An exposed strand on a protein surface poses a chemical problem: its backbone and polar side chains are already content in water, so a binder must repay the hydrogen bonds it displaces while fitting around the neighbouring side chains. The target here is ribosomal protein S18 acetylase RimI from Daejeonella, and the site combines strands with nearby helices and loops. All structures and binding effects described here come from computation, and none has been measured.

Target sequence: MSESNQIAVHIRESRPEDCEEVVALLQQLWPDRELNQTALKEAFLRSFKLEGHIIRVAVQGNRLVGLCSISIRNNLKAEGNLANIDELVVDESMRSQRIGKQLLDDAEEIVKMHGCQVLGLESSFHRVDAHRFYEENGYWKQGYYILRDLD

The starting design is a 76-residue minibinder: SLLAEVLDLAEEQAASDPYFTRKRIEPDTVRLVFPAGGEVHAVFLANIDEEDTSEDYIELLRLVRDLIRQAARERQ

In silico complex, binder last:
């Protein structure tokens, strides 16, 4: 069960040169979704030019094994900074190593450093394994995320 | 050993640097969180016998040692 869990994991900010590996990780997050890789790459690179966008990557053996993207925005109800996990993905080959929890712990620390008291996220109803993961880590369901497609 | 060296450096830095945190989590894991080189690093080190070390593990430990030394230099 713990054959490759002895290794050091380093979590750092992502860099522009991580782009190809980041795209590969994100494709695993949405396996049934046809991604426009050019648009995704451009969105990733643009994030380094935007305030309040933080992309954390987990590194093991010189390769990216996970990613957590975070957005922080001014929010009137929070009377300050509100943080959201936009993406959290761990490479399929590494999921037995608890990297997901390590990325979540890291994100919580990062957002605390930014003065946030709440860290939220959106999860689709069919993602039962993701719901269990977050509930086991102290997250609770607050309400619904309601969408409208715009023309 | 390199792991022991890294852990000793981390303990020393945590004692003198308010921005460097060191915390035991799980029976055999140490978490380090610290700024170095203009960014925040989080490192999870499993305390596993060095007899079973890979080159990737050693290389990462060298990186972590360098980062801790950089953090120390930045605190001056």
């Amino acid at each position: 069960m713990s054959e490759s869990n002895q290794i050091a994991v380093h979590i750092r900010e992502s860099r522009p040169e991580d782009c190809e590996e980041v795209v590969a990780l994100l494709q695993q997050l949405w396996p049934d979704r046809e991604l426009n890789q050019t648009a995704l790459k451009e969105a990733f690179l643009r994030s380094f030019k935007l305030e309040g966008h933080i992309i954390r990557v987990a590194v093991q053996g010189n390769r990216l094994v996970g990613l957590c993207s975070i957005s922080i925005r001014n929010n009137l109800k929070a009377e300050g900074n509100l943080a959201n996990i936009d993406e959290l993905v761990v490479d399929e080959s590494m999921r037995s190593q608890r990297i997901g929890k390590q990325l979540l712990d890291d994100a919580e620390e990062i957002v605390k450093m930014h003065g946030c008291q709440v860290l939220g996220l959106e999860s689709s109803f069919h993602r039962v394994d993701a719901h269990r993961f977050y509930e086991e880590n102290g997250y609770w369901k607050q309400g619904y995320y309601i969408l409208r497609d715009l023309d | 050993s390199l792991l022991a060296e890294v852990l000793d450096l981390a303990e020393e830095q945590a004692a003198s640097d308010p921005y460097f945190t060191r915390k035991r989590i799980e029976p055999d894991t140490v978490r380090l969180v610290f700024p170095a080189g203009g960014e925040v690093h989080a490192v999870f080190l499993a305390n596993i016998d060095e007899e079973d070390t890979s080159e990737d593990y050693i290389e990462l430990l060298r990186l972590v040692r360098d980062l801790i030394r950089q953090a120390a230099r930045e605190r001056q």

At the start, the binder's third strand pairs with the backbone of target Val9 and Ile11, while its second helix lies against target Ile7, Ala8, Val9, Gly61 and Asn62. Each round makes replacements in the running best, initially this starting design, and is judged against it.

## Round 1: V43L and L67N

In what direction, if any, would V43L with L67N move binding? Sharply downward, in the prediction.

Binder Val43, on the third strand, grazes target Val9 and His10, and binder Leu67, on the second helix, grazes His10 too. The variant has no reliable docked position. Such faint contacts hardly explain that, so the replacements may disturb the binder's own packing. Neither is kept.

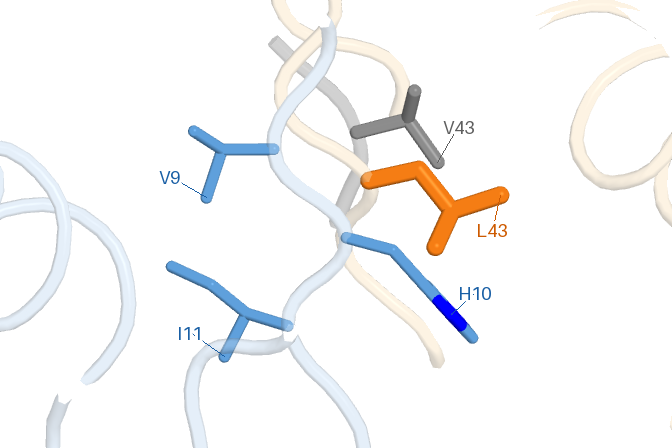
V43L overlaid on the earlier pose, with the old side chain gray, the new one orange and target Val9, His10 and Ile11 blue. Dashes in these pictures mark polar contacts in a single prediction; the description keeps to bonds found in a majority of the models.

## Round 2: H41E and V43I

Would dropping H41E with V43I from the panel mean missing a better binder? No, drop it; predicted binding declines steeply.

Binder His41 rests against target His10 and hydrogen-bonds to it. Glutamate trades that ring for a negative charge, while isoleucine enlarges binder position 43. No convincing complex forms in the model, and either change could be responsible.

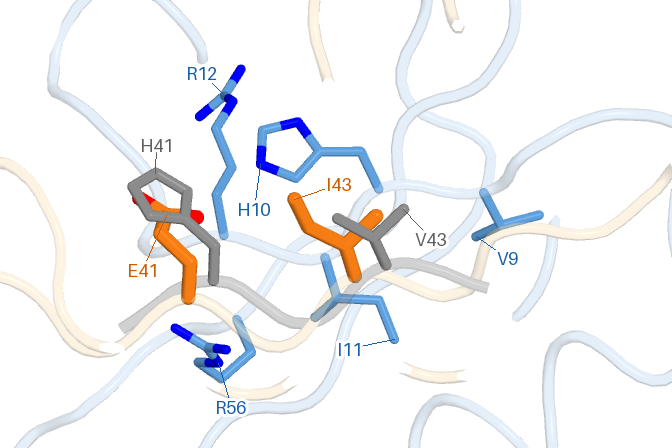
H41E and V43I overlaid on the earlier pose, near target Val9, His10 and Arg12.

## Round 3: L60F

Say we engineer L60F into the binder: gain, loss, or no real change? A predicted loss.

Binder Leu60, on the second helix, sits against target Ala8 and Val9. Phenylalanine keeps these contacts and reaches target His10, but binder Asp56 loses touch with target Gly61. The larger ring may nudge the helix away from that loop. Leucine stays.

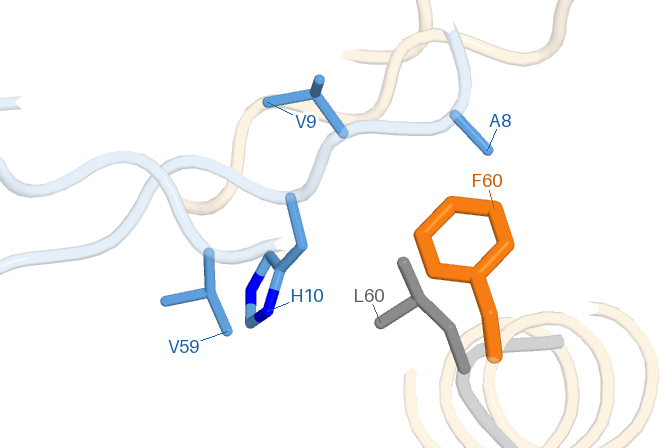
L60F beside target Ala8, Val9, His10 and Val59.

## Round 4: I48Q and E59D

Suppose someone swaps in I48Q and E59D. Is that an upgrade? No, a large computed downgrade.

Binder loop residue Ile48 only brushes target Asn5 and Gln6, and glutamine brushes just Gln6. On the second helix, binder Glu59 hydrogen-bonds to target Asn62, whereas the shorter aspartate finds no lasting partner. Binder Glu39 also loses its bond to the target Glu13 backbone. The lost bonds may matter, but the replacements cannot be judged separately, and both are discarded.

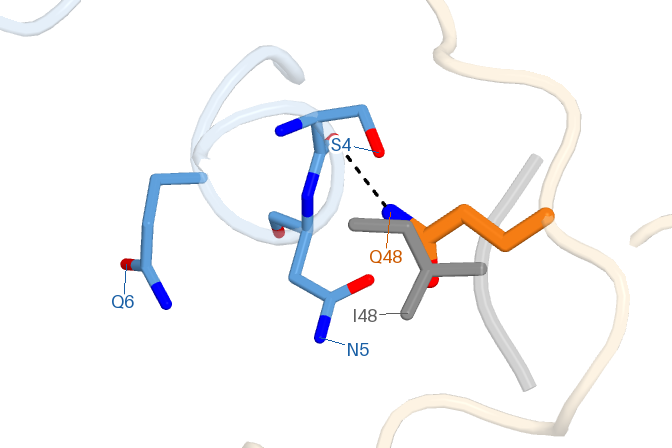
I48Q beside target Ser4, Asn5 and Gln6.

## Round 5: E26W and E59A

Would the variant with E26W and E59A outcompete the running best? No, it is predicted to lose badly.

Binder Glu26, on the first strand, forms a salt bridge with target Arg98, and binder Glu59 bonds to target Asn62. Neither tryptophan nor alanine can play a carboxylate's part, which may be why the variant cannot be placed with confidence. Both glutamates remain.

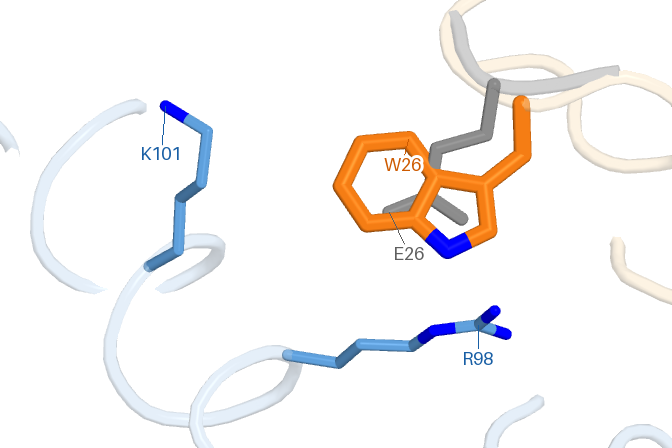
E26W beside target Arg98 and Lys101.

## Round 6: E39T

Which way, if at all, would E39T move binding? Far downward, as modelled.

Binder Glu39, on the third strand, makes a salt bridge to target Arg15 and a hydrogen bond to the target Glu13 backbone. With threonine, no dependable binding arrangement emerges. This lone replacement suggests that the position needs glutamate's reach, its charge, or both, and it is rejected.

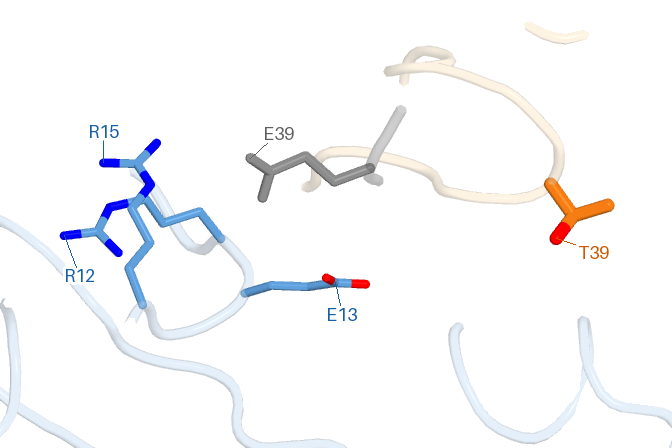
E39T overlaid on the earlier pose, near target Arg12, Glu13 and Arg15.

## Round 7: H41K and F44H

If we leave out H41K with F44H, do we miss a better binder? No, leave it out; computed binding falls a long way.

Lysine removes the binder ring that meets target His10. Binder Phe44 pairs its backbone with target Val9 and leans on target Ile11 and Gln102, so histidine brings polarity to a partly greasy spot. The variant's placement is too uncertain to show which change matters.

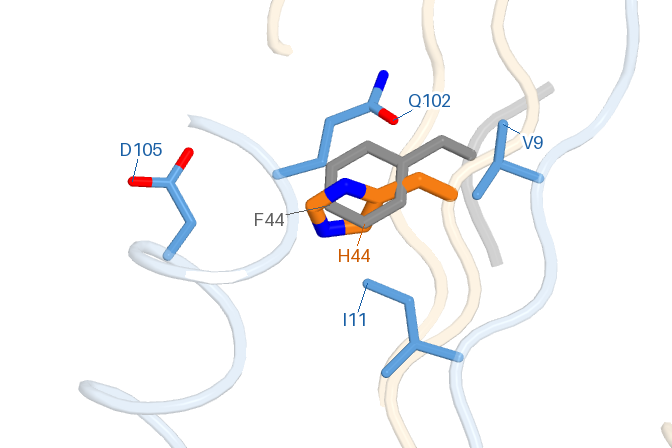
F44H overlaid on the earlier pose, near target Val9, Ile11 and Gln102.

## Round 8: A42K

Say we build in A42K: gain, loss, or no real change? A heavy predicted loss.

Binder Ala42 pairs backbone to backbone with target Ile11, in the middle of the paired strand. The lysine variant yields no trustworthy complex, although target Asp106 and Glu109 offer opposite charges nearby. Its long side chain may lack room, or be repelled by target Arg56. It is not kept.

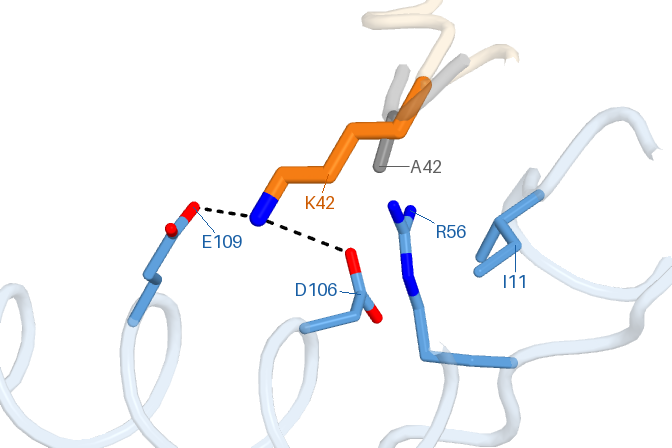
A42K among target Ile11, Arg56, Asp106 and Glu109.

## Round 9: A42T

Would swapping in A42T be an upgrade? Yes, a predicted upgrade.

Binder Thr42 preserves the backbone bond to target Ile11, and now touches and hydrogen-bonds to target Asp106. Farther along, binder Asn47 gains a bond to the target Asn5 backbone and settles against Asn5 and Gln6. A compact hydroxyl donor seems to suit the nearby carboxylate without prying the strands apart. A42T joins the running best.

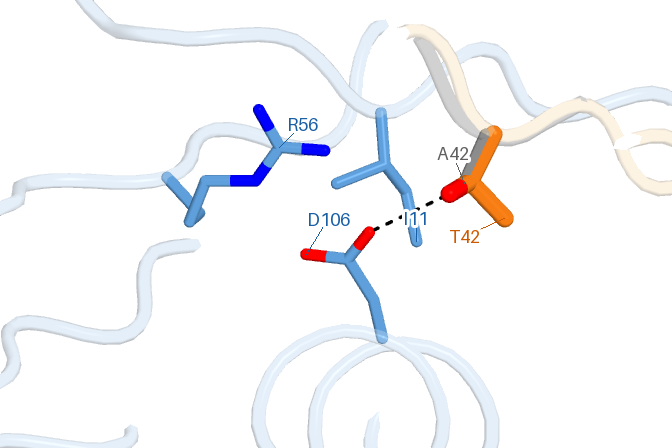
A42T among target Ile11, Arg56 and Asp106.

## Round 10: E50T and E59Q

Would a variant carrying E50T and E59Q outcompete the running best? Plausibly not; they look evenly matched in the prediction.

Binder loop residue Glu50 hydrogen-bonds to target Asn5 and Gln6, while threonine merely skims Gln6. At binder position 59, glutamine reduces the bond with target Asn62 to a light touch. These bonds may be worth little because water can replace them. Neither replacement is carried forward.

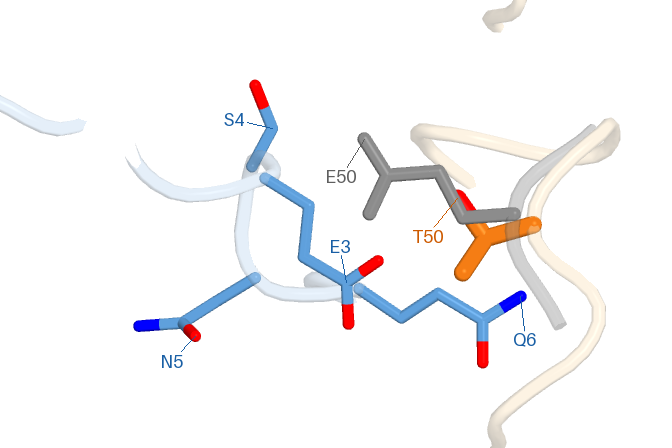
E50T beside target Glu3, Ser4, Asn5 and Gln6.

## Round 11: F44V and Y57E

In what direction would F44V with Y57E move binding? In neither; predicted binding stays about level.

Binder Val44 holds on to target Val9 and Gln102 but gives up Ile11, which binder Thr42 now lies against. On the second helix, binder Tyr57 covers target Gln6, Ile7 and Ala8; glutamate leaves Ala8 and bonds to the backbone of the others. Binder Leu45 gains contact with target Ala8, while binder Ala46 and Asn47 lose contacts with target Ile7 and Asn5. Gains and losses appear to cancel, and the running best stands.

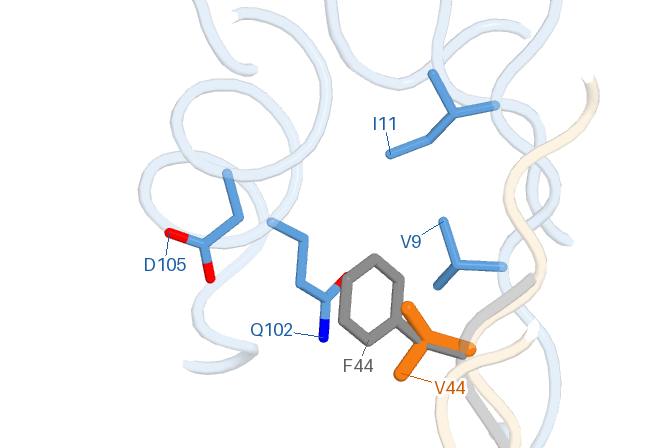
F44V beside target Val9, Ile11, Gln102 and Asp105.

## Round 12: A46W

Would cutting A46W from the panel cost us a better binder? No, cut it; modelled binding declines.

Binder Ala46 extends the strand pairing through a backbone bond to target Ile7. Tryptophan spreads over target Gln6, Ile7 and Ala8 but loses that bond, and binder Asn47 lets go of target Asn5 and Gln6. New salt bridges from binder Arg31 to target Asp105 and Glu109 apparently cannot make up for loosening the strand's end.

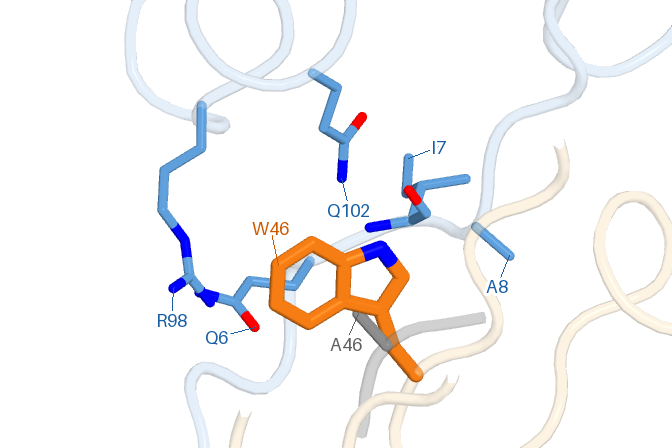
A46W beside target Gln6, Ile7, Ala8 and Arg98.

## Round 13: Y57L

Say we introduce Y57L: gain, loss, or no real change? No real change is predicted.

Binder Tyr57 lies across target Gln6, Ile7 and Ala8, whereas leucine reaches only Ala8. The ring's extra coverage therefore seems to contribute little. The running best keeps tyrosine.

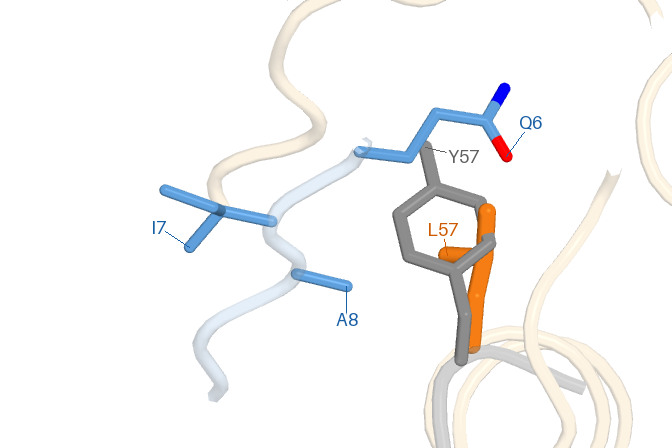
Y57L beside target Gln6, Ile7 and Ala8.

## Round 14: F44V and L60T

Suppose someone swaps in F44V and L60T. Is that an upgrade? Yes, a computed upgrade.

Binder Val44 again cedes target Ile11 to binder Thr42. At binder position 60, threonine gives up leucine's contact with target Val9 and His10, stays on Ala8 and hydrogen-bonds to the Gly61 backbone. Binder Leu45 and Leu67 now meet target Ala8 and His10, respectively, though binder Ala46 loses its packing against target Ile7.

The small polar side chain may fasten the helix to the target loop, but neither replacement is tested alone, so the credit belongs to the pair. Both are carried forward.

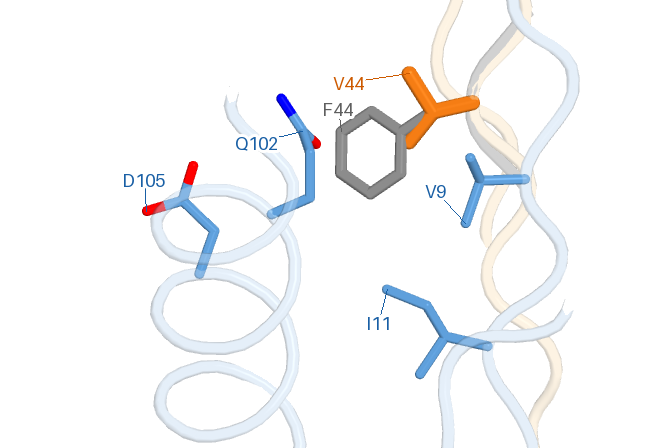
F44V with target Val9, Ile11, Gln102 and Asp105.

## Round 15: T42I and D56G

Would T42I with D56G outcompete the running best? No, it is expected to lose by a wide margin.

Isoleucine adds bulk and removes the hydroxyl that binder Thr42 offers target Asp106. Glycine removes the binder Asp56 side chain, next to target Gly61, and may loosen the second helix. Either could explain why the model finds no credible fit. Neither is kept.

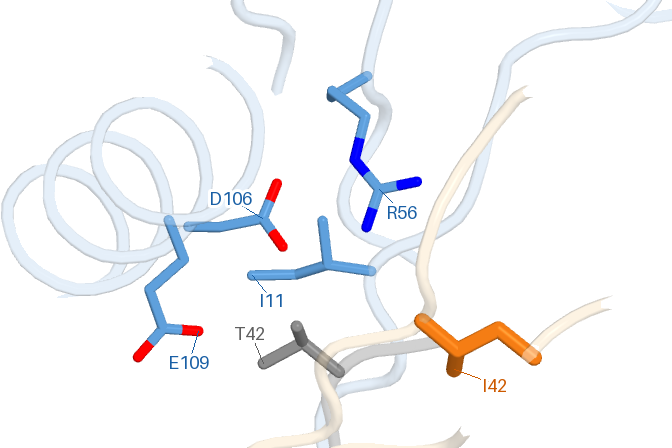
T42I overlaid on the earlier pose, near target Ile11, Arg56 and Asp106.

## Round 16: D52P

Which way, if at all, would D52P move binding? Upward, in the prediction.

Binder loop residue Asp52 bonds through its backbone to target Gln6, which proline only grazes. Binder Asn47 shifts its hydrogen bond from the backbone of target Asn5 to that of Gln6, and binder Glu50 loses its hold on Gln6. These contacts do not explain the gain; proline may stiffen the loop in a useful shape. D52P enters the running best.

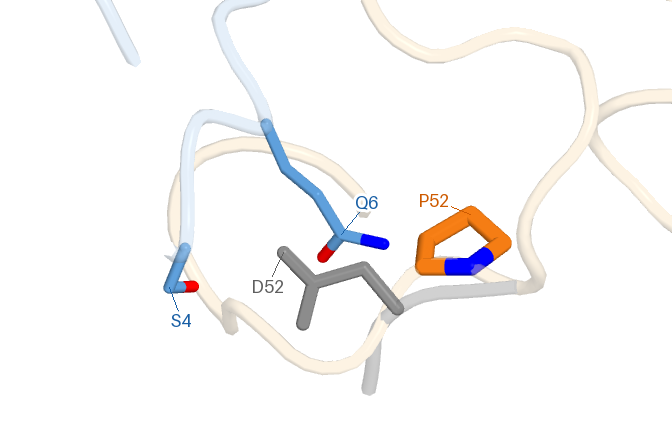
D52P beside target Ser4 and Gln6.

## Round 17: E39N and H41R

Would skipping E39N with H41R mean missing a better binder? No, skip it; predicted binding weakens.

Binder Asn39 retains the bond to the target Glu13 backbone and removes the like-charge pairing with Glu13, but forfeits the salt bridge to target Arg15. Binder Arg41 preserves histidine's contacts with target His10, yet brings positive charge close to target Arg12. Poorer charge matching at either position could account for the result.

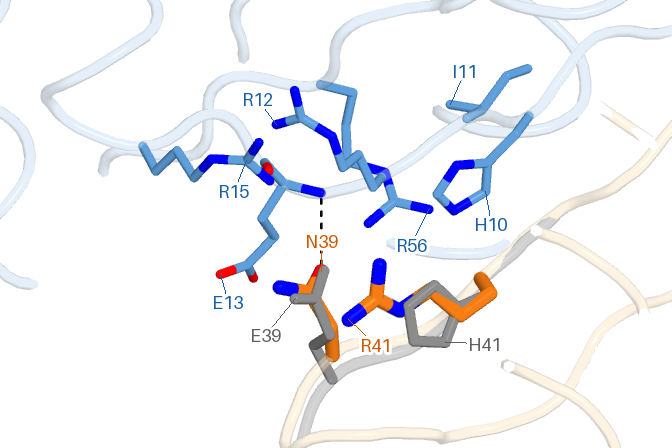
E39N and H41R near target His10, Arg12, Glu13 and Arg15.

## Round 18: E51S and Y57F

Say we engineer in E51S and Y57F: gain, loss, or no real change? No real change, as computed.

Binder Phe57 covers the same target residues as tyrosine, suggesting that the hydroxyl is dispensable. Binder Ser51 loses the backbone bond that glutamate makes to target Gln6, while neighbouring loop residues rearrange their bonds to Asn5 and Gln6. The salt bridge from binder Glu39 to target Arg15 also goes, so its loss can apparently be tolerated or offset. Neither replacement is adopted.

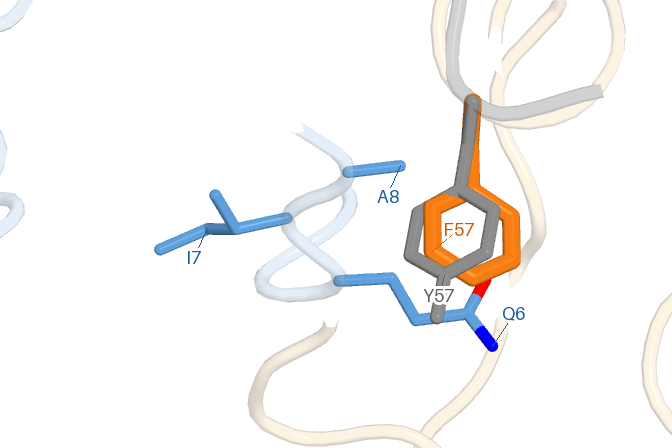
Y57F beside target Gln6, Ile7 and Ala8.

## Round 19: T53V

Would swapping in T53V be an upgrade? No, the prediction is more of a wash.

Binder loop residue Thr53 bonds to target Gln6 through its backbone. The similarly shaped valine does the same, which probably explains why the hydroxyl is not missed. Threonine stays.

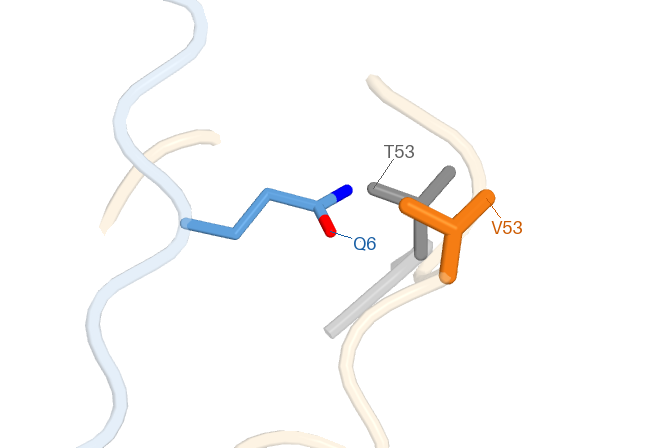
T53V beside target Gln6.

## What this target wants

The best design overall carries A42T, F44V, D52P and L60T. It is predicted to bind far better than the start, and its interface is modelled with confidence.

Its sequence: SLLAEVLDLAEEQAASDPYFTRKRIEPDTVRLVFPAGGEVHTVVLANIDEEPTSEDYIETLRLVRDLIRQAARERQ

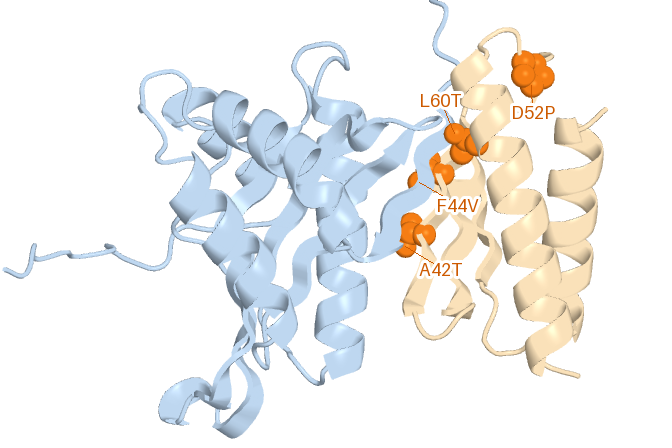
The final complex, with the target pale blue, the binder pale orange and the side chains that differ from the start as orange spheres.

The predictions favor a binder strand whose positions 42, 44 and 46 pair with the backbone of target Ile11, Val9 and Ile7. Compact side chains suit it: threonine at 42 to bond with target Asp106, alanine at 46, and valine at 44, where phenylalanine also fits. At the strand's other end, they favor binder Glu39 near target Arg15 and binder His41 against target His10. Binder Val40, never varied, supplies nonpolar contact with target Ile110 and Met113.

On the binder's second helix, the favored design has a small hydrogen-bonding residue at 60, tested only alongside Val44, and keeps Asp56 and Glu59 against the target's Gly61 and Asn62 loop. Binder position 57 accepts varied side chains. So do loop positions 50, 51 and 53 in the variants tried, while 52 prefers proline.

The predictions argue against lysine at binder position 42, large aromatic rings at 46 or 60, and threonine at 39. Changes at 41 and 43 also call for caution, although they fare poorly only in company with other replacements and are never tested alone. Across the series, preserving the strand pairing and matching nearby polar groups appears to serve better than adding bulk.